Minibinder variants against a KEOPS complex subunit

The binder covered an exposed β-strand edge on a KEOPS complex subunit, together with the face of a neighbouring helix, where hydrophobic residues lay beside charged ones.

Target: MLIPRIGLGDDCMNPIECEILWTGDSERAQSLLSAIAPDDPDSFVAEIVQISEGNAELQIVVKGESLRSVRATVDDILACLGAAESTLDAVNDS

Starting binder, 65 residues: QSLLRRLGYAARFRYRREGATRSLTLDRERGNVLTIMFTGPESEADYMRFLDEAAERYVRLMAAA

Modelled complex:
Amino acid sequence: MLIPRIGLGDDCMNPIECEILWTGDSERAQSLLSAIAPDDPDSFVAEIVQISEGNAELQIVVKGESLRSVRATVDDILACLGAAESTLDAVNDS
Amino acid sequence: QSLLRRLGYAARFRYRREGATRSLTLDRERGNVLTIMFTGPESEADYMRFLDEAAERYVRLMAAA
Repeated sequence: MLIPRIGLGDDCMNPIECEILWTGDSERAQSLLSAIAPDDPDSFVAEIVQISEGNAELQIVVKGESLRSVRATVDDILACLGAAESTLDAVNDS
Repeated sequence: QSLLRRLGYAARFRYRREGATRSLTLDRERGNVLTIMFTGPESEADYMRFLDEAAERYVRLMAAA
């Protein structure tokens, strides 16, 4: 058993952190949060912070032990965001 | 990518390094900004490769749908 225990401190258990920040329209931020929230909430944390009237920041944090595993979760989140944004863009034009 | 700009997804990639954090920012003409930031002890080459691949996939998904 030679798997090193990296991160024996508070932050060292999950030394890799990825933060995805989306800034834009508050209504769209809510829609994007809804699009990613039902998947797997144990894989990441997401919340919205209001910046100003009508503008918000969707903050998503993914932590993990390796870049590869964090990247896999990030890829899934980005796929959801991209699909949701495309759908919202199409609806706005109808 | 210019095709994405014609579809209203004008994206500009900006790389930043602030200590242990490497980030890539996509600035879209529609007034939204997407930033992907990695923090940790891994090499910057690994982070930059993953950032490039993640940004490209995101842009492709937005263009495809």

The binder's third strand paired with the target's strand from E17 to T23, and its second helix lay along the target's helix from L67 to S86. All structures were computed, and each outcome came from comparing predicted interfaces rather than from measurement.

1. F38R in the third strand and E53M in the second helix decreased predicted affinity relative to the start. F38 had packed against target C18 and L67, and E53 had formed a salt bridge with target R71. The variant could not be placed reliably. A charge in a hydrophobic site or the missing ion pair could have been responsible, and neither change was kept.

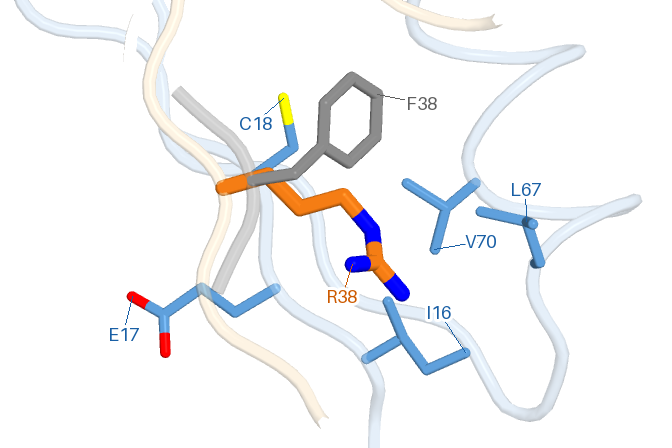
F38R beside target C18, L67 and V70, with the old side chain in gray, the new one in orange and target residues in blue. The close-ups each come from a single predicted structure, whose polar contacts are dashed; the text goes by what most predictions agree on, which may be fewer bonds.

2. R30A in a loop and L61Y in the second helix left predicted affinity about the same. A30 gave up the salt bridge to target D89, while Y61 rested on target A79 and G82 as leucine had. The start remained the best design so far.

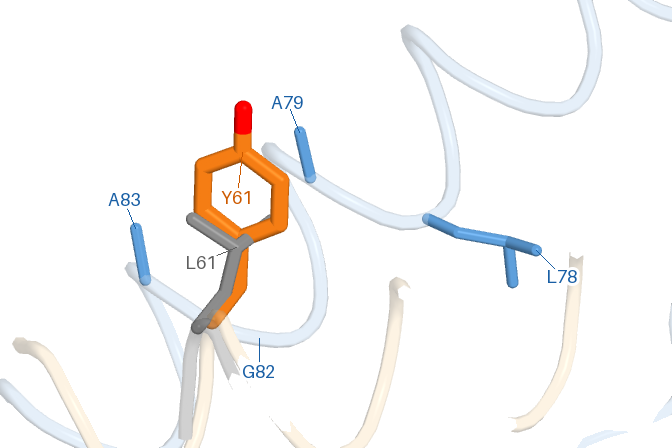
L61Y near target L78, A79, G82 and A83.

3. T35K and F38L, both in the third strand, greatly increased predicted affinity. K35 kept the backbone hydrogen bond to target L21, and L38 still met target C18 and L67. Binder F50 gained contact with target V70, so the smaller leucine may have allowed closer packing, although its effect was not isolated. Both changes were carried forward.

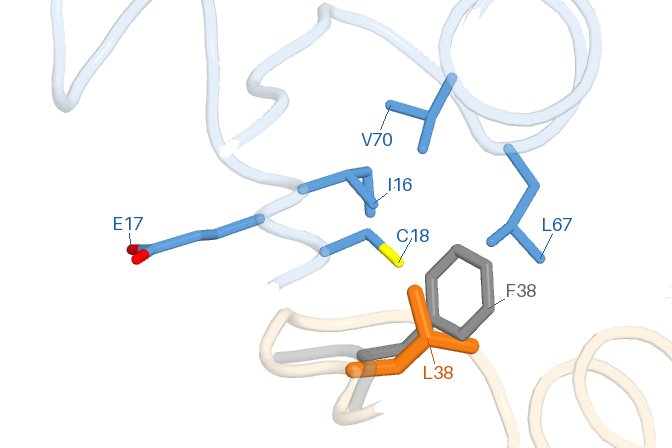
F38L beside target C18, L67 and V70.

4. With Y9M in a loop and V33F in the third strand, predicted affinity decreased. Position 9 lost a glancing contact with target E85. F33 kept its backbone pairing with target T23 and added packing and hydrogen bonding there. These contacts did not explain the decrease, and the pair was dropped.

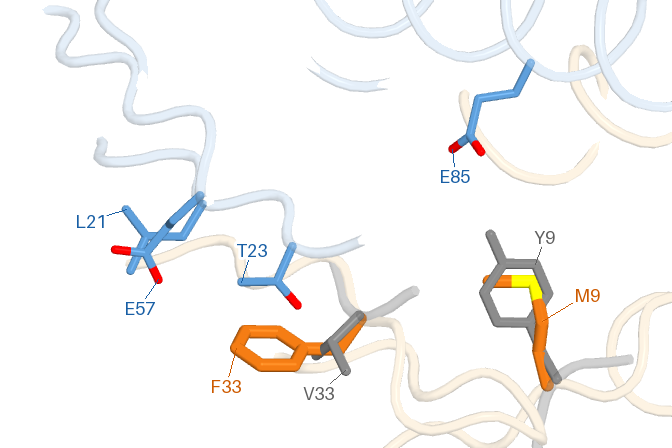
V33F and Y9M with target L21, T23, E57 and E85.

5. Y9S, K35R and Y58L produced a large decrease in predicted affinity and were discarded. In the second helix, Y58 had covered target L78, L81 and G82 and hydrogen-bonded to E85. Leucine only grazed target L78, and binder L61 and M62 also lost contacts. Little altered at positions 9 and 35, making the missing tyrosine the likeliest cause.

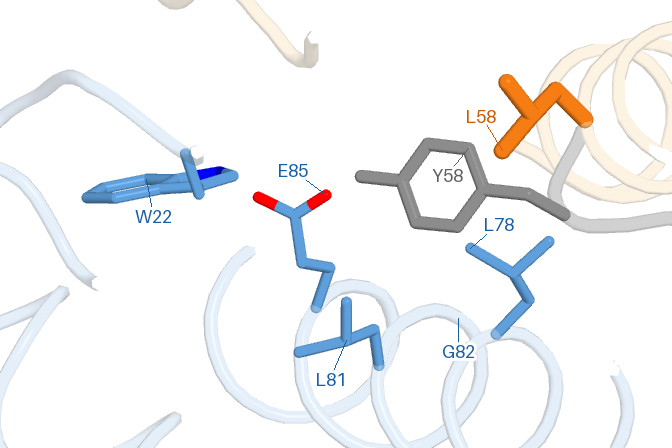
Y58L facing target L78, L81, G82 and E85.

6. M37R in the third strand and L61A increased predicted affinity. R37 kept the backbone bond to target E19 and traded methionine's packing for a salt bridge with that glutamate, a plausible source of the gain. Alanine still reached target A79 and G82, and binder R30 regained its bridge to target D89. This became the best design so far.

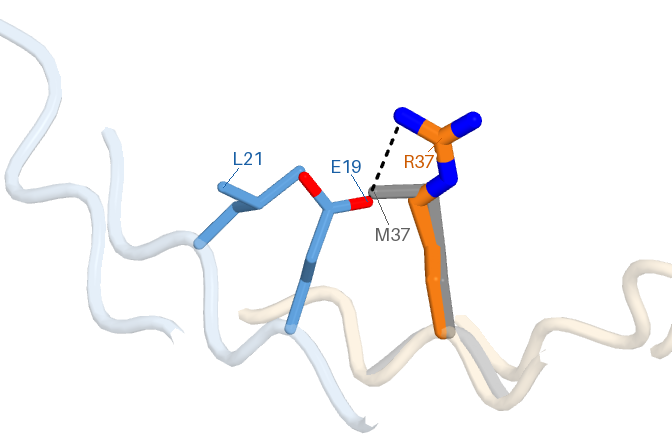
M37R alongside target E19 and L21.

7. A54Y and Y58L, both in the second helix, sharply decreased predicted affinity. Where alanine had only brushed target V74 and L78, Y54 packed against them and hydrogen-bonded to target D75. L58, however, made no lasting contact. The new tyrosine apparently could not substitute for the old one, and neither change was retained.

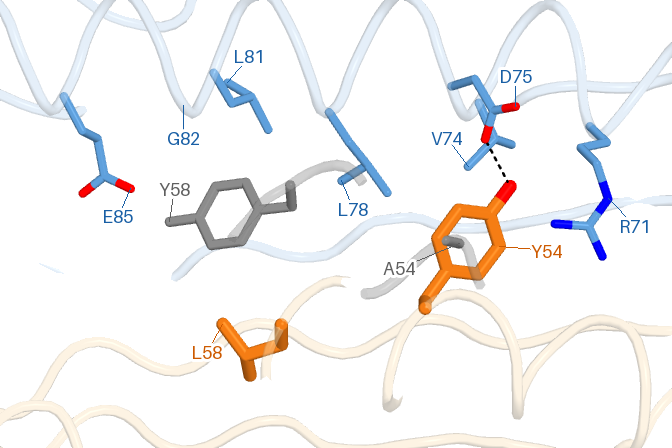
A54Y and Y58L along target V74, D75, L78, G82 and E85.

8. Combining the loop change P41Y with A54Y greatly decreased predicted affinity. P41 had rested on target P15 and A54 had sat close to the target helix, but the variant had no dependable binding position. Either bulky ring may have crowded the interface. The design was set aside.

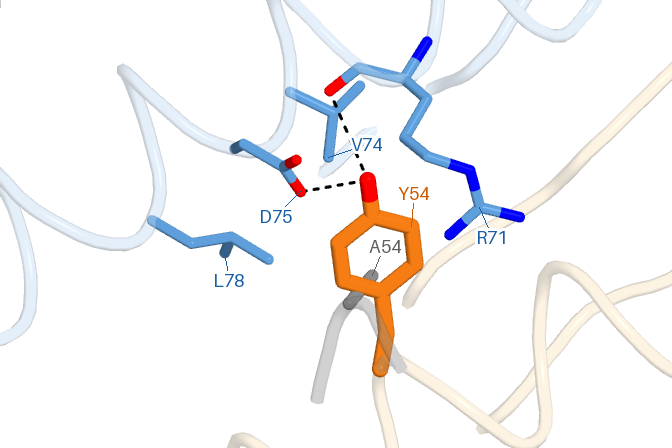
A54Y opposite target R71, V74, D75 and L78.

9. N32E and L38Y in the third strand, with A65Q at the C-terminus, decreased predicted affinity and were not kept. E32 formed a salt bridge with target R28, but replaced a hydrogen bond to target E85 with a like-charge encounter. Y38 touched target I16 instead of C18, and Q65 lost target A83. Binder Y47 also left target L67, suggesting disturbed packing around the larger ring.

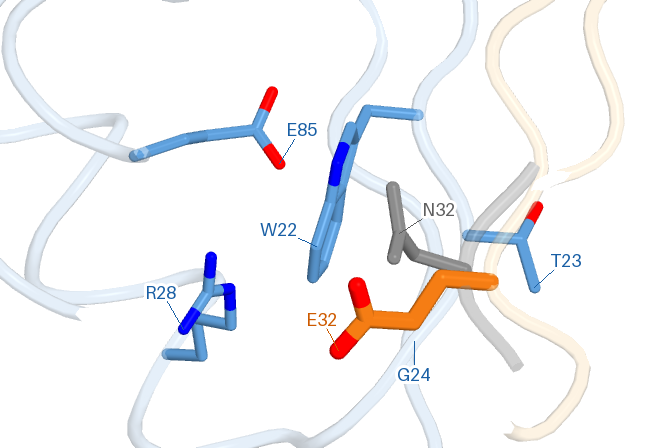
N32E near target W22, R28 and E85.

10. After N32L and K35L, predicted affinity decreased steeply. L32 still touched target W22 but could not hydrogen-bond to E85, while L35 preserved the contacts with target L21. Binder R30 lost salt bridges to target D89 and D93. These polar losses may have contributed together, but no single cause was clear. Both leucines were dropped.

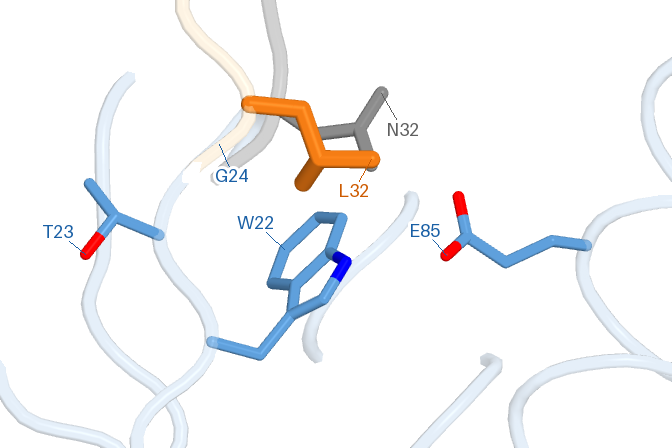
N32L beside target W22, T23, G24 and E85.

11. L34M and T39I in the third strand decreased predicted affinity. M34 reached target I20 as well as W22, and I39 added packing to its backbone bond with target E17. The extra contacts left the decrease unexplained, and design 6 remained the best design so far.

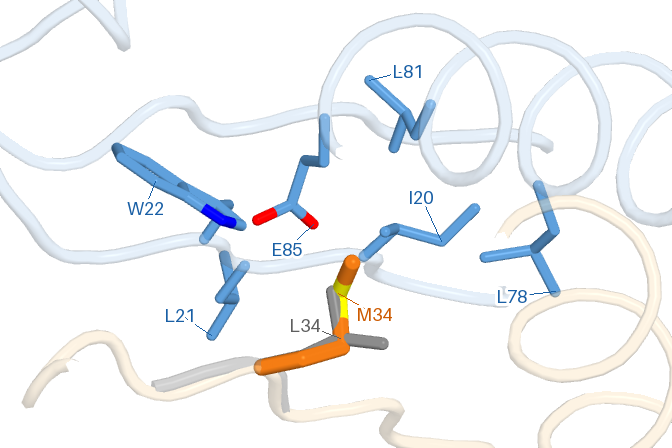
L34M among target I20, W22, L78 and L81.

12. N32T, K35T and P41V increased predicted affinity. T32 stayed against target W22 without the hydrogen bond to E85, and the restored T35 held target L21 as lysine had. Position 41 moved from target P15 to L67, which binder D46 now touched in place of E42. Rearranged packing around that hydrophobic leucine may have helped. All three changes were carried forward.

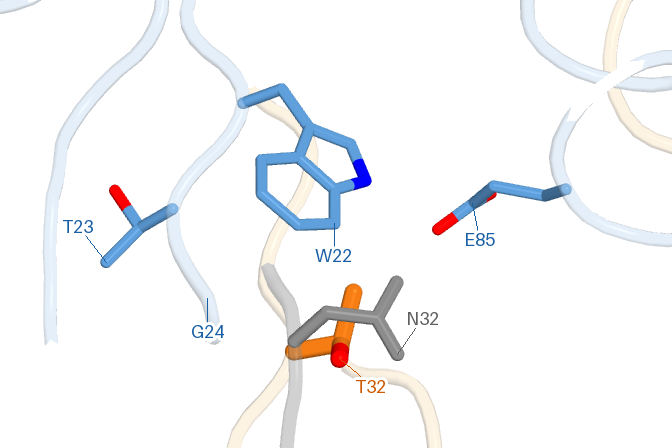
N32T next to target W22, T23, G24 and E85.

13. R17E, D27E and T32N made no appreciable difference to predicted affinity and were not adopted. Positions 17 and 27, in the first and second strands, had no persistent target contact before or after. N32 recovered the hydrogen bond to target E85, which therefore seemed to add little.

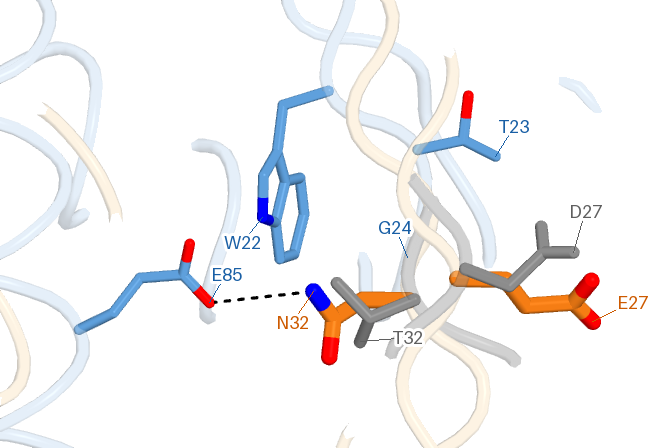
T32N and D27E with target W22, T23, G24 and E85.

14. I36V in the third strand, with F50L and A61G in the second helix, decreased predicted affinity. V36 still touched target L78. F50 had spanned target C18, L67, V70, R71 and V74, whereas leucine reached only L67 and R71. G61 exchanged packing for a backbone bond to target A83. Reduced hydrophobic coverage was a likely cause, and the changes were abandoned.

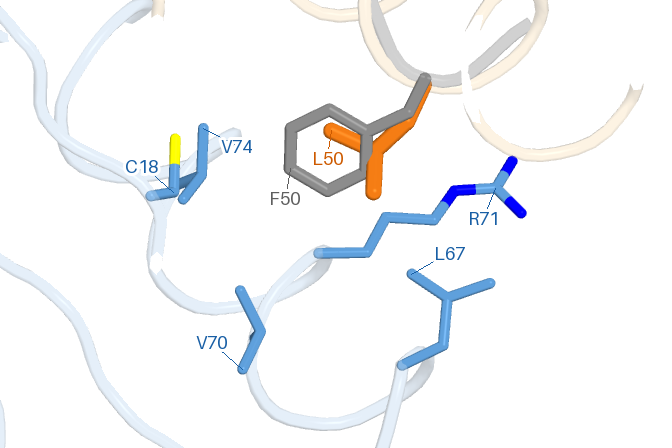
F50L facing target C18, L67, V70, R71 and V74.

15. R37Y and L38F led to a large decrease in predicted affinity, with no reliable placement of the binder. Tyrosine could not supply arginine's salt bridge to target E19. Phenylalanine had been accommodated beside target C18 and L67 at the start, which pointed to Y37 or the combination. Neither was kept.

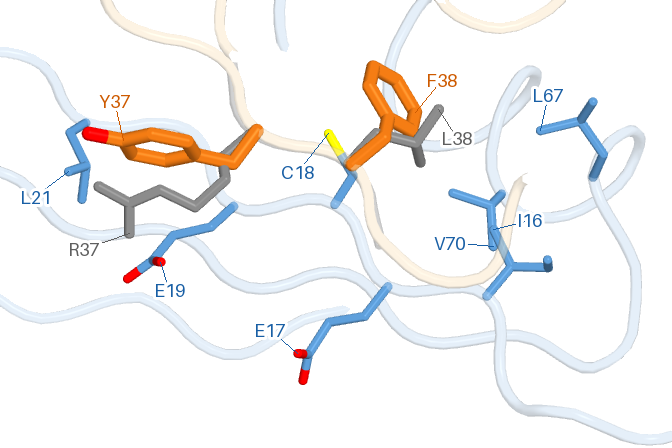
R37Y and L38F near target C18, E19, L21 and L67.

16. With R28T in the second strand, T32N and V33T, predicted affinity was essentially unchanged. Binder position 28 lost salt bridges to target E85 and D89 but also escaped the like charge of the target's own R28, effects that may have offset each other. N32 still touched target W22, and T33 still paired with target T23. Design 12 was retained.

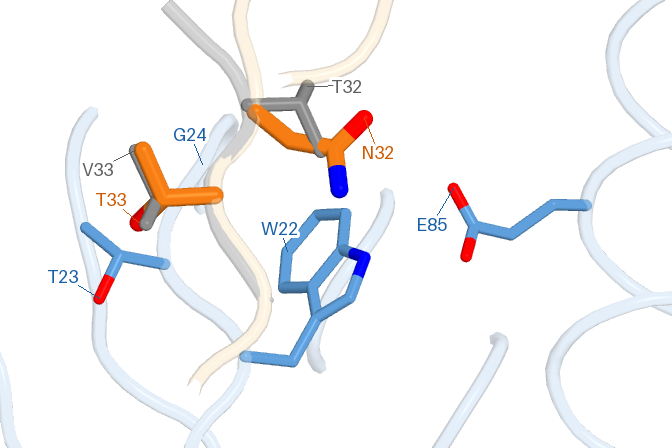
T32N and V33T beside target W22, T23, G24 and E85.

17. R37P and L38Q greatly decreased predicted affinity, and the binder's position became uncertain. Proline lacks both the backbone NH used in strand pairing and the charge that had matched target E19. Glutamine brought a polar group to the site against target C18 and L67. Either could have disrupted the interface, and both were discarded.

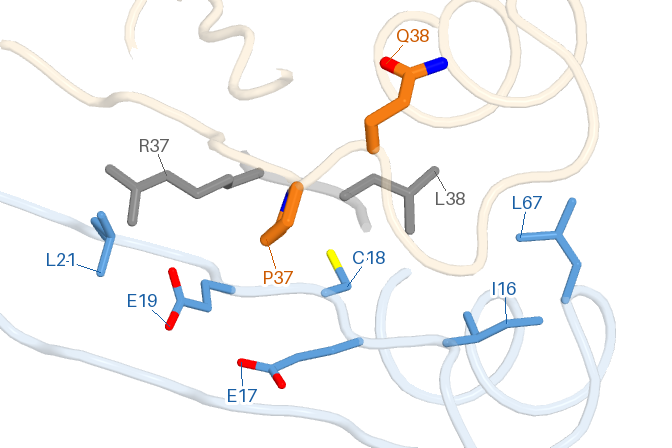
R37P and L38Q laid onto the earlier design's pose, near target C18, E19 and L67.

Design 12 was the best overall, with a large increase in predicted affinity over the start. It differed from the start by N32T, M37R, F38L, P41V and L61A.

Final binder: QSLLRRLGYAARFRYRREGATRSLTLDRERGTVLTIRLTGVESEADYMRFLDEAAERYVRAMAAA

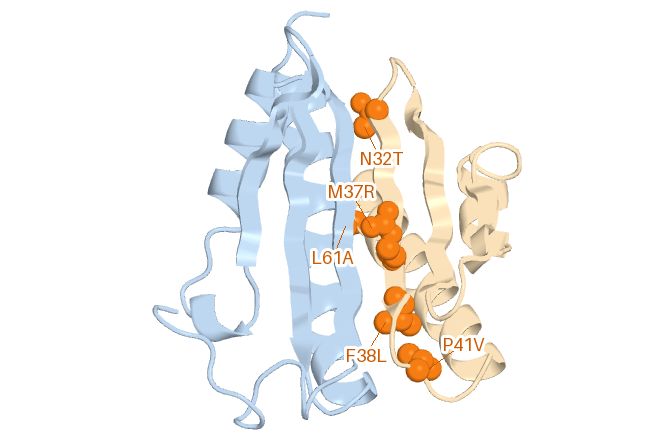
The whole final complex, with the target in pale blue, the binder in pale orange and side chains that differ from the start as orange spheres.

The predictions favored a binder strand whose backbone at positions 33, 35, 37 and 39 paired with target T23, L21, E19 and E17. The preferred strand had arginine at 37 opposite target E19, leucine at 38 against target C18 and L67, and aliphatic residues at 34 and 36 over target W22 and L78. Valine suited position 41 in the following loop.

On the binder helix, they favored phenylalanine at 50 over the patch around target V70, and tyrosine at 58 reaching from target L78 to E85. Binder E53 and R57 complemented target R71 and D75, and alanine sufficed at 61.

Because changes came in groups, the cautions remain inferences. The predictions disfavored designs with polar or charged residues at 38, proline or tyrosine at 37, leucine at 50 or 58, tyrosine at 54, and glutamate or leucine in place of a small neutral polar residue at 32.